The target is KefF, the glutathione-regulated potassium-efflux system ancillary protein of Enterobacteriaceae.

Target sequence: MILIIYAHPYPQHSHANKRMIEQAEQLEGVEIRSLYHLYPDFNIDIAAEQQALSRADLVVWQHPMQWYSVPPLLKLWLDKVLAHGWAYGHNARALHGKSLLWAVTTGGGVHHFDIGSHPGFEVLAQPLQATALYCGMNWLPPFVTHCTFICDDETLQAQARHYRQRLLDWQEAPRG

Starting nanobody, numbered sequentially along the chain: EVQLVESGGGLVQAGGSLRLSCVASGITLSSYQLAWYRQPPGNERDWVATIDAKYASYADSVKGRFTVSRDNAKNTLYLQMNSLEPEDTATYYCWDTFHSIWGQGTLVTVSS

Here is the predicted structure of the unmutated complex.
């Protein structure tokens, strides 16, 4: 039902992401695939990932921001798993109609991405949004957690509970 | 032109109440992840409250005294502040997390 593709290369630095995963695990119908645990050698089992995607109605890309982008194993996952003829291309409909949630964390404060009032942080979502839309997925409003290195434990735990609530609200929403 | 405009600040006695408003123009406020921050004179901006859809959370220093809410029809974020203390004196900013947009702020001064 919900598939979380979790890409964190440094587990001991995952205060925010770890709390988010712990909160998401409390929900029924959530499958979590930790890419760095599954594929420490970067040898992705494409068939297994595509099978997991086929079972999902909501796909979540959860990761820390690294150099304004995704960690390298998530990028490789996108390149290998979203294959021509399966995810996109002629008559490829494997992901069509599924929802996509970008769940990203940053280590800096809210002002670290203030390069002006607009188009600030949202510009960084555009490559992933384009990818999701090209594969026929419905892009949901991202879930963003800033200041993961400087926020206290209370703030990070509150954000993780907001994350669980987003997933729960999606599960309970009427489909139209 | 995209703007967030805070209003409702002013001078108030300790124990008093204020309601702050943040109105967006040029964009629709996110239905998710809106926040209030405050900057006390000479200090850094501190987190006050976050609302994500209907779910709200608060810094310990304001729990039970402040309430965040939104009116999507008016494209407006609110902060109801009760039982104000002199330590609440600050410039209050609204923040749209995804759009990475700050307002210009509204000053709240709480006197003894």
């Amino acid at each position: 039902m919900i598939l979380i593709i979790y890409a964190h290369p440094y587990p001991q630095h995952s205060h925010a992401n770890k709390r988010m995963i712990e909160q998401a695990e409390q929900l029924e119908g959530v499958e979590i695939r930790s890419l760095y645990h599954l594929y420490p050698d970067f040898n992705i089992d494409i068939a297994a990932e595509q099978q997991a995607l086929s079972r999902a109605d909501l796909v979540v890309w959860q990761h820390p921001m690294q150099w304004y982008s995704v960690p390298p194993l998530l990028k490789l996952w996108l390149d290998k798993v979203l294959a021509h003829g399966w995810a996109y291309g002629h008559n490829a409909r494997a992901l069509h109609g599924k929802s996509l949630l970008w769940a990203v964390t940053t280590g800096g404060g809210v002002h670290h991405f203030d390069i002006g009032s607009h188009p600030g942080f949202e510009v960084l979502a555009q490559p992933l949004q384009a990818t999701a839309l090209y594969c026929g997925m419905n892009w949901l409003p991202p879930f963003v957690t800033h200041c993961t290195f400087i926020c206290d434990d209370e703030t990070l735990q509150a954000q993780a509970r907001h994350y669980r609530q987003r997933l729960l609200d999606w599960q309970e929403a009427p489909r139209g | 032109e995209v703007q967030l405009v805070e209003s409702g600040g002013g001078l108030v006695q300790a124990g008093g109440s204020l309601r702050l408003s943040c109105v967006a123009s040029g964009i629709t406020l996110s239905s998710y992840q809106l926040a209030w921050y405050r900057q006390p004179p000479g200090n850094e901006r501190d987190w006050v409250a976050t609302i994500d859809a209907k779910y709200a959370s608060y810094a310990d220093s304001v729990k039970g005294r402040f309430t965040v809410s939104r009116d999507n029809a008016k494209n407006t974020l609110y902060l109801q502040m009760n039982s104000l203390e002199p330590e609440d004196t600050a410039t209050y900013y609204c923040w749209d997390t995804f759009h990475s947009i700050w307002g210009q702020g509204t000053l709240v001064t709480v006197s003894s």

All structures and effects on binding described here are computational predictions, not measurements.

## Positions 33 and 56

At first look, phenylalanine in place of the binder's Gln33, with isoleucine in place of Ala56, seems to hurt predicted binding greatly. Gln33, in CDR1, lies against target Phe143 and Val144 and hydrogen-bonds to the Val144 backbone, whereas Ala56, in CDR2, only grazes target His162. The variant cannot be placed reliably on the target. A phenyl ring cannot supply that hydrogen bond, a plausible cause, although the two replacements are not separated.

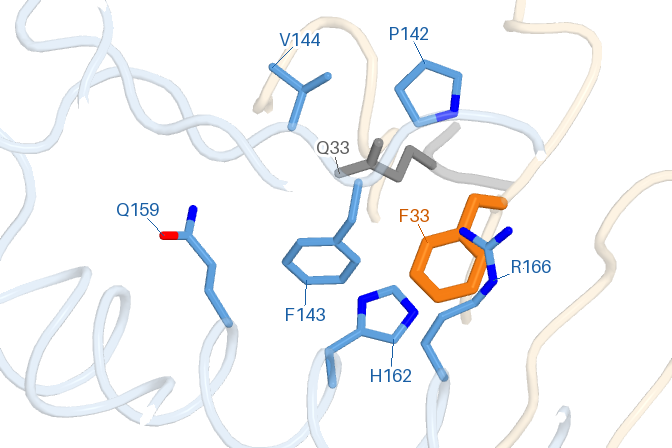
Phenylalanine in place of Gln33 near target Phe143 and Val144, with the old side chain gray, the new one orange and target residues blue. Dashes in these pictures mark polar contacts in a single prediction; the text follows the consensus of the predictions, so the two can differ.

## Position 52

On this prediction, isoleucine in place of Asp52 would make binding much weaker. This CDR2 aspartate rests against target His162 and Arg166 and forms a salt bridge with the arginine. With isoleucine, no dependable binding mode emerges, probably because a hydrocarbon offers the positive charge no partner.

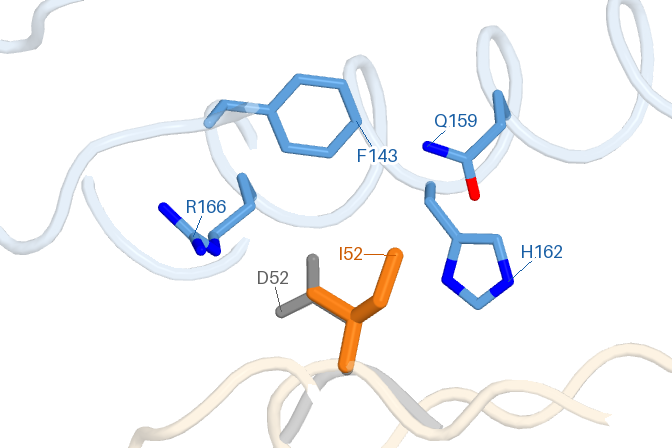
Isoleucine in place of Asp52, laid onto the earlier pose beside target His162 and Arg166.

## Positions 55 and 100

The variant with arginine in place of Tyr55 and tryptophan in place of Ser100 looks like a large step backward in predicted binding. Tyr55 of CDR2 lies along target Arg161, His162 and Gln165, and Ser100 of CDR3 meets target Phe121. The new complex is too uncertain to read. Added positive charge near Arg161 or excess bulk near Phe121 could each be responsible.

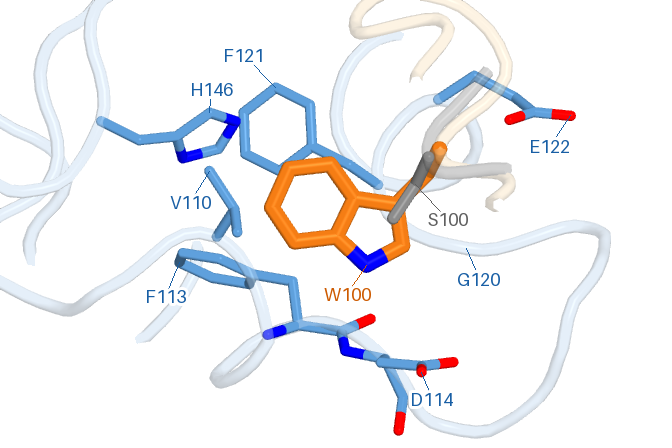
Tryptophan in place of Ser100, laid onto the earlier pose near target Phe113, Phe121 and His146.

## Position 32

Isoleucine in place of Tyr32 is computed to rank far below the starting design, which remains the best design so far. The CDR1 tyrosine contacts target Pro141 and Arg166, and the variant has no well-defined placement. A shorter, branched side chain may be a poor substitute for a flat ring against proline and arginine.

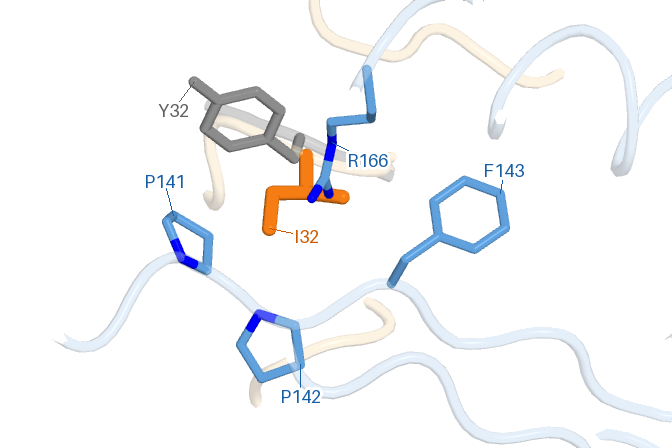
Isoleucine in place of Tyr32, laid onto the earlier pose beside target Pro141 and Arg166.

## Position 50

Leucine in place of Thr50 seems to help predicted binding greatly. The CDR2 threonine only brushes target Gln159 and His162, while the longer leucine settles against Gln159. CDR3 also gains contacts, from Phe98 to target Phe121 and from Ser100 to target Phe113. Filling a gap with nonpolar surface may therefore seat the whole binder better. Leu50 is carried forward.

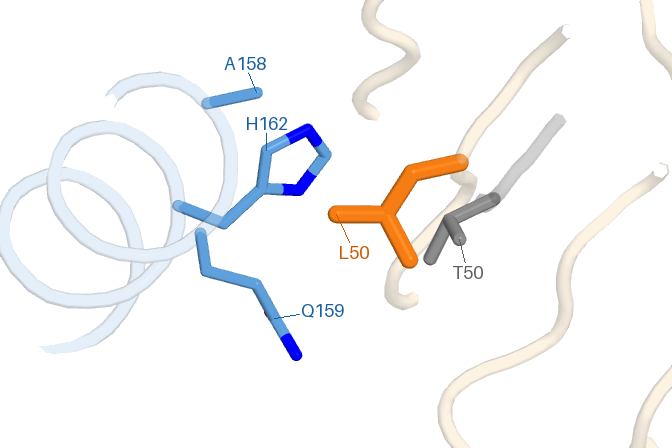
Leucine in place of Thr50, facing target Ala158, Gln159 and His162.

## Position 54

As modelled, serine in place of Lys54 would make binding much weaker than in the Leu50 design. The CDR2 lysine has no persistent target contact, and serine scarcely reaches target Asp169. Binder Asp52 loses its packing against target Arg166, suggesting an indirect effect on the loop, but the contacts do not explain so large a loss.

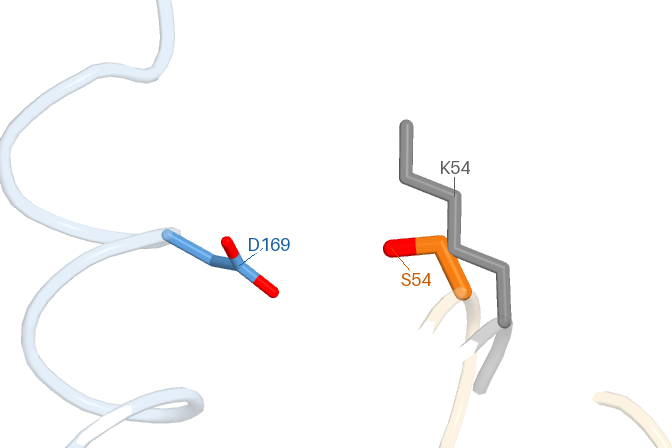
Serine in place of Lys54, near target Asp169.

## Positions 56 and 98

Glycine in place of Ala56, together with leucine in place of Phe98, looks like a major setback in the prediction. Ala56 hardly meets target His162, but Phe98 of CDR3 nestles among target Phe121, Glu122, Ala125 and Pro142. The variant finds no convincing orientation. Either a more flexible CDR2 or the missing ring could account for this.

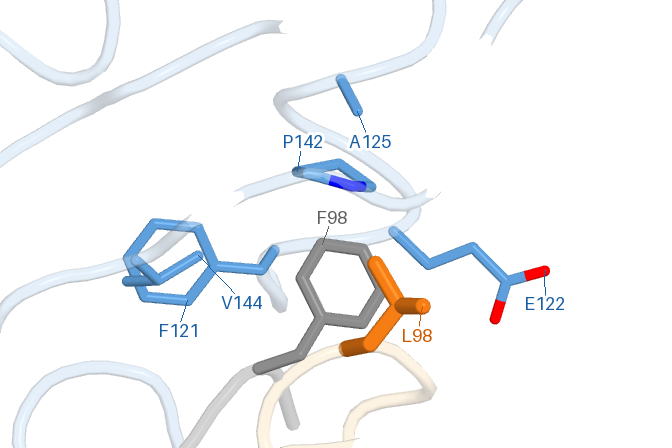
Leucine in place of Phe98 in the double variant, with target Phe121, Glu122, Ala125 and Pro142.

## Position 98

Computation places leucine in place of Phe98, now alone, far below the best design so far. Again no reliable complex emerges, so this replacement is damaging even without Gly56. Leucine keeps the hydrophobic character, which suggests that the patch around target Phe121 and Pro142 also needs the reach and flat face of a ring.

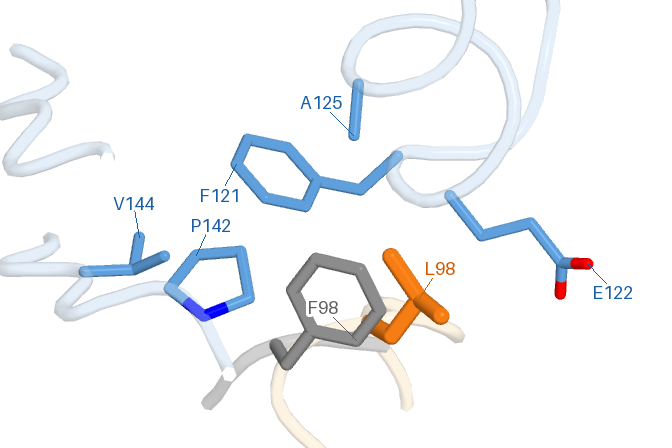
Leucine alone in place of Phe98, with target Phe121, Glu122, Ala125 and Pro142.

## Positions 55 and 58

Arginine in place of Tyr55, with phenylalanine in place of Tyr58, appears to hurt predicted binding. In the best design so far, Tyr55 contacts target Gln165 and Asp169 and hydrogen-bonds to the latter. Arginine keeps the Gln165 contact and forms a salt bridge with Asp169, while either ring at position 58 only skims target Glu154. Binder Trp95 gains contact with target Val110, but binder Asp52 loses both its packing and its salt bridge with target Arg166. The new ion pair may cost a more valuable one, though neither replacement is isolated.

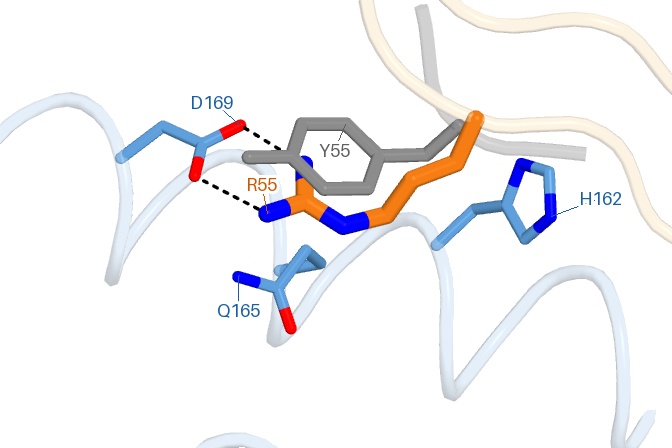
Arginine in place of Tyr55, beside target His162, Gln165 and Asp169.

## Positions 31 and 59

By this calculation, tyrosine in place of Ser31 and serine in place of Ala59 would make binding much weaker. Position 31 of CDR1, previously without a stable contact, now reaches target Pro141, and position 59 of CDR2 stays at the fringe of target Glu154. Binder Asp52 again loses its packing against target Arg166. These modest changes leave the size of the loss unexplained.

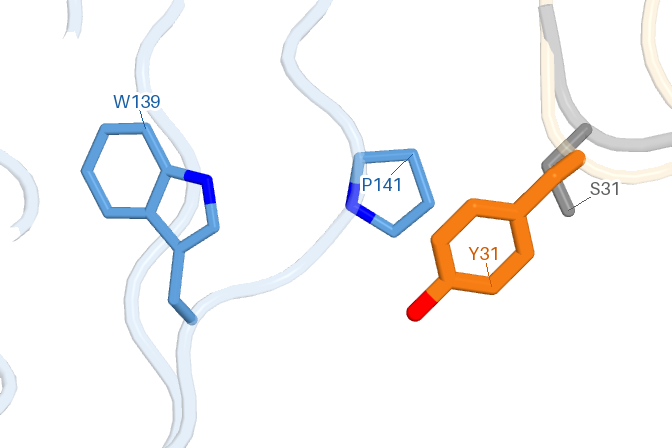
Tyrosine in place of Ser31, near target Trp139 and Pro141.

## Positions 53 and 57

With glycine in place of Ala53 and valine in place of Ser57, modelled binding looks far poorer. Both lie in CDR2, where Ala53 makes no lasting target contact and Ser57 touches and hydrogen-bonds to target His162. The variant's placement is uncertain. Loss of the hydroxyl is one candidate cause, and loosening of the loop by glycine is another.

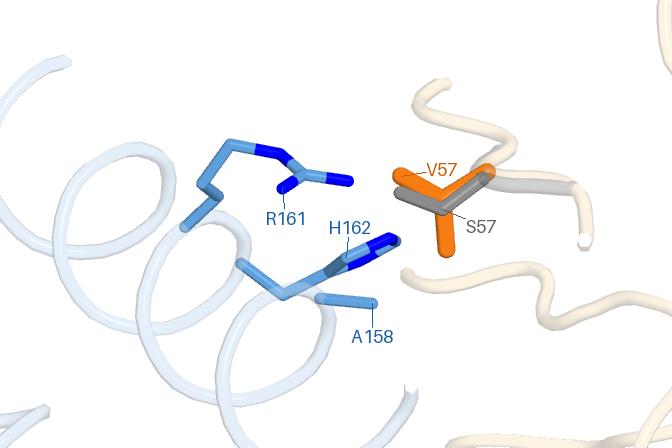
Valine in place of Ser57, laid onto the earlier pose near target Ala158, Arg161 and His162.

## Position 57

Leucine in place of Ser57 is predicted to fall far below the best design so far. The hydrogen bond to target His162 disappears, and leucine lies against target Ala158 instead. Binder Trp47 and Leu50 exchange their contacts with target Glu154 and Gln159 for Phe149, and binder Asp52 loses its packing against target Arg166. A new backbone hydrogen bond between binder Phe98 and target Glu122 does not compensate. The small, polar serine probably helps hold the binder in register along this helix.

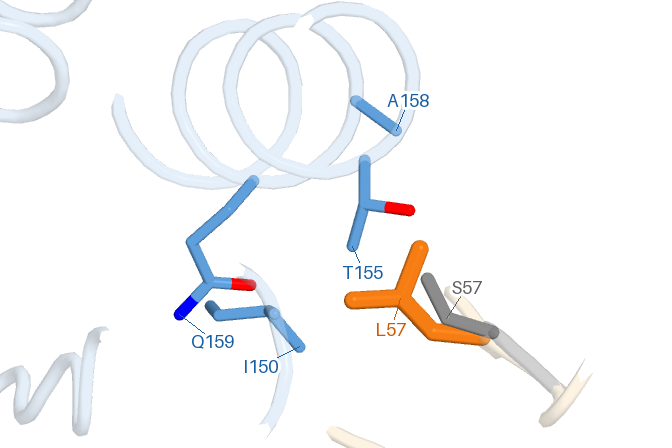
Leucine in place of Ser57 near target Thr155, Ala158 and Gln159, with the old binder laid onto the new pose.

## Position 100

Valine in place of Ser100 seems to help predicted binding. Serine contacts only target Phe113, whereas valine also meets Asp114 and Phe121 and makes a backbone-to-backbone hydrogen bond with target Ile115. A compact nonpolar group plausibly suits the two aromatic rings, enough to outweigh contacts lost from binder Phe98 to target Ala125 and from binder Trp102 to target Val110. Val100 is carried forward with Leu50.

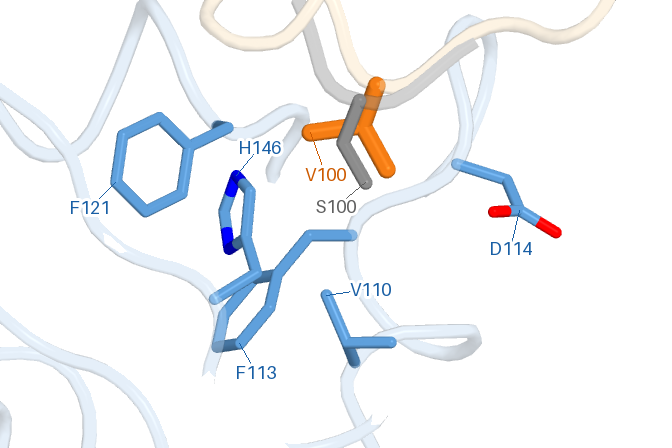
Valine in place of Ser100, among target Phe113, Asp114 and Phe121.

## Positions 50 and 59

On this prediction, isoleucine in place of Leu50 and arginine in place of Ala59 would make binding stronger. Position 50 keeps its contact with target His162 and trades Gln159 for Ala158. Where alanine scarcely reached target Glu154, arginine forms salt bridges with both Asp152 and Glu154 and a hydrogen bond to Thr155.

Elsewhere, binder Ser31, Arg45 and Asp46 gain contacts with target Pro141, Phe149 and Ile150, respectively. Binder Val2 leaves target Ile115, and binder Tyr32 leaves target Pro141 and Arg166. Charge complementarity is an attractive explanation, but the gain belongs to the pair of replacements, and both are carried forward.

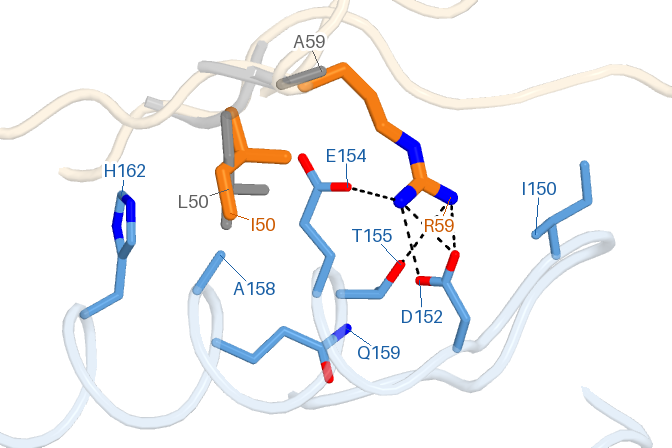
Isoleucine in place of Leu50 and arginine in place of Ala59, with target Asp152, Glu154, Thr155, Ala158 and His162.

## Position 97

Serine in place of Thr97 looks like an even trade in predicted binding. This CDR3 position keeps its backbone hydrogen bond to target His146, while packing against target Val144 gives way to a hydrogen bond with that residue's backbone. Binder Trp95 also gains contact with His146. These gains may simply offset the lost methyl group, and Thr97 stays.

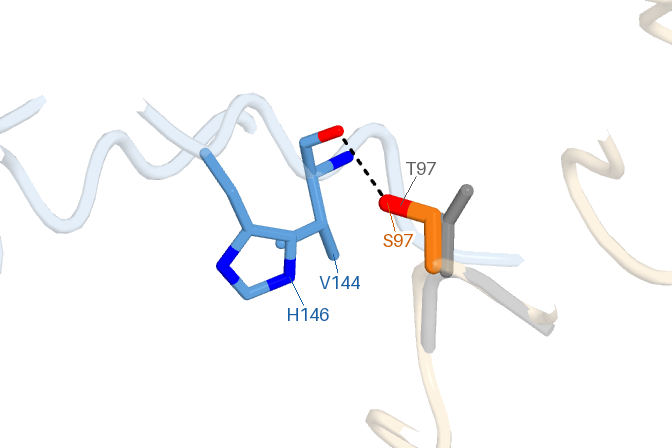
Serine in place of Thr97, beside target Val144 and His146.

## Position 100 revisited

Methionine in place of Val100 is computed to stand about level with the best design so far. It retains valine's contacts with target Phe113 and Phe121 and extends to Val110 and His146. The cost of ordering a flexible side chain may cancel the benefit of covering more surface. Val100 stays.

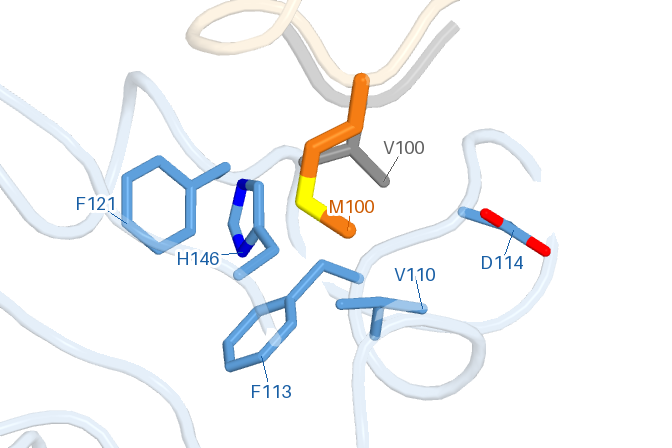
Methionine in place of Val100, among target Val110, Phe113, Phe121 and His146.

## What the predictions favor

The best design overall has isoleucine in place of Thr50, arginine in place of Ala59 and valine in place of Ser100. Its interface is modelled with confidence, and its predicted binding is far better than that of the starting design.

Final sequence: EVQLVESGGGLVQAGGSLRLSCVASGITLSSYQLAWYRQPPGNERDWVAIIDAKYASYRDSVKGRFTVSRDNAKNTLYLQMNSLEPEDTATYYCWDTFHVIWGQGTLVTVSS

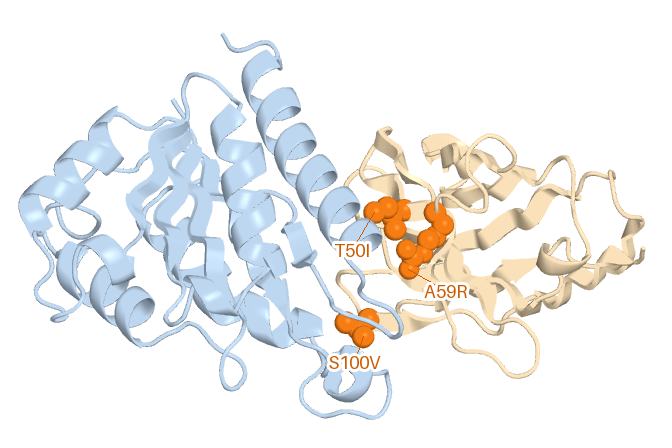
The whole final complex, with the target pale blue, the binder pale orange and the side chains that differ from the start as orange spheres.

Along the target helix running through Glu154 and Arg166, the predictions favor a chemically matched CDR2. This means a branched hydrophobe at position 50, aspartate at 52 opposite target Arg166, and a small hydrogen-bonding serine at 57 opposite target His162. Arginine at 59, tested only together with Ile50, complements target Asp152 and Glu154.

In CDR3, they favor an aromatic ring at 98 and a moderately sized nonpolar side chain at 100, either valine or methionine, against target Phe113 and Phe121. Position 97 accepts threonine or serine. Binder Gln33, bonded to the target strand at Val144, and binder Tyr55 appear worth keeping, although the evidence comes only from paired replacements.

The predictions disfavor exchanging the polar anchors for hydrocarbons, or the rings of binder Tyr32 and Phe98 for aliphatic groups. Even a residue with no steady contact, such as binder Lys54, can be costly to replace. New contacts alone are a poor guide, and the variants predicted to improve add them while preserving the binder's Asp52, Ser57 and Phe98.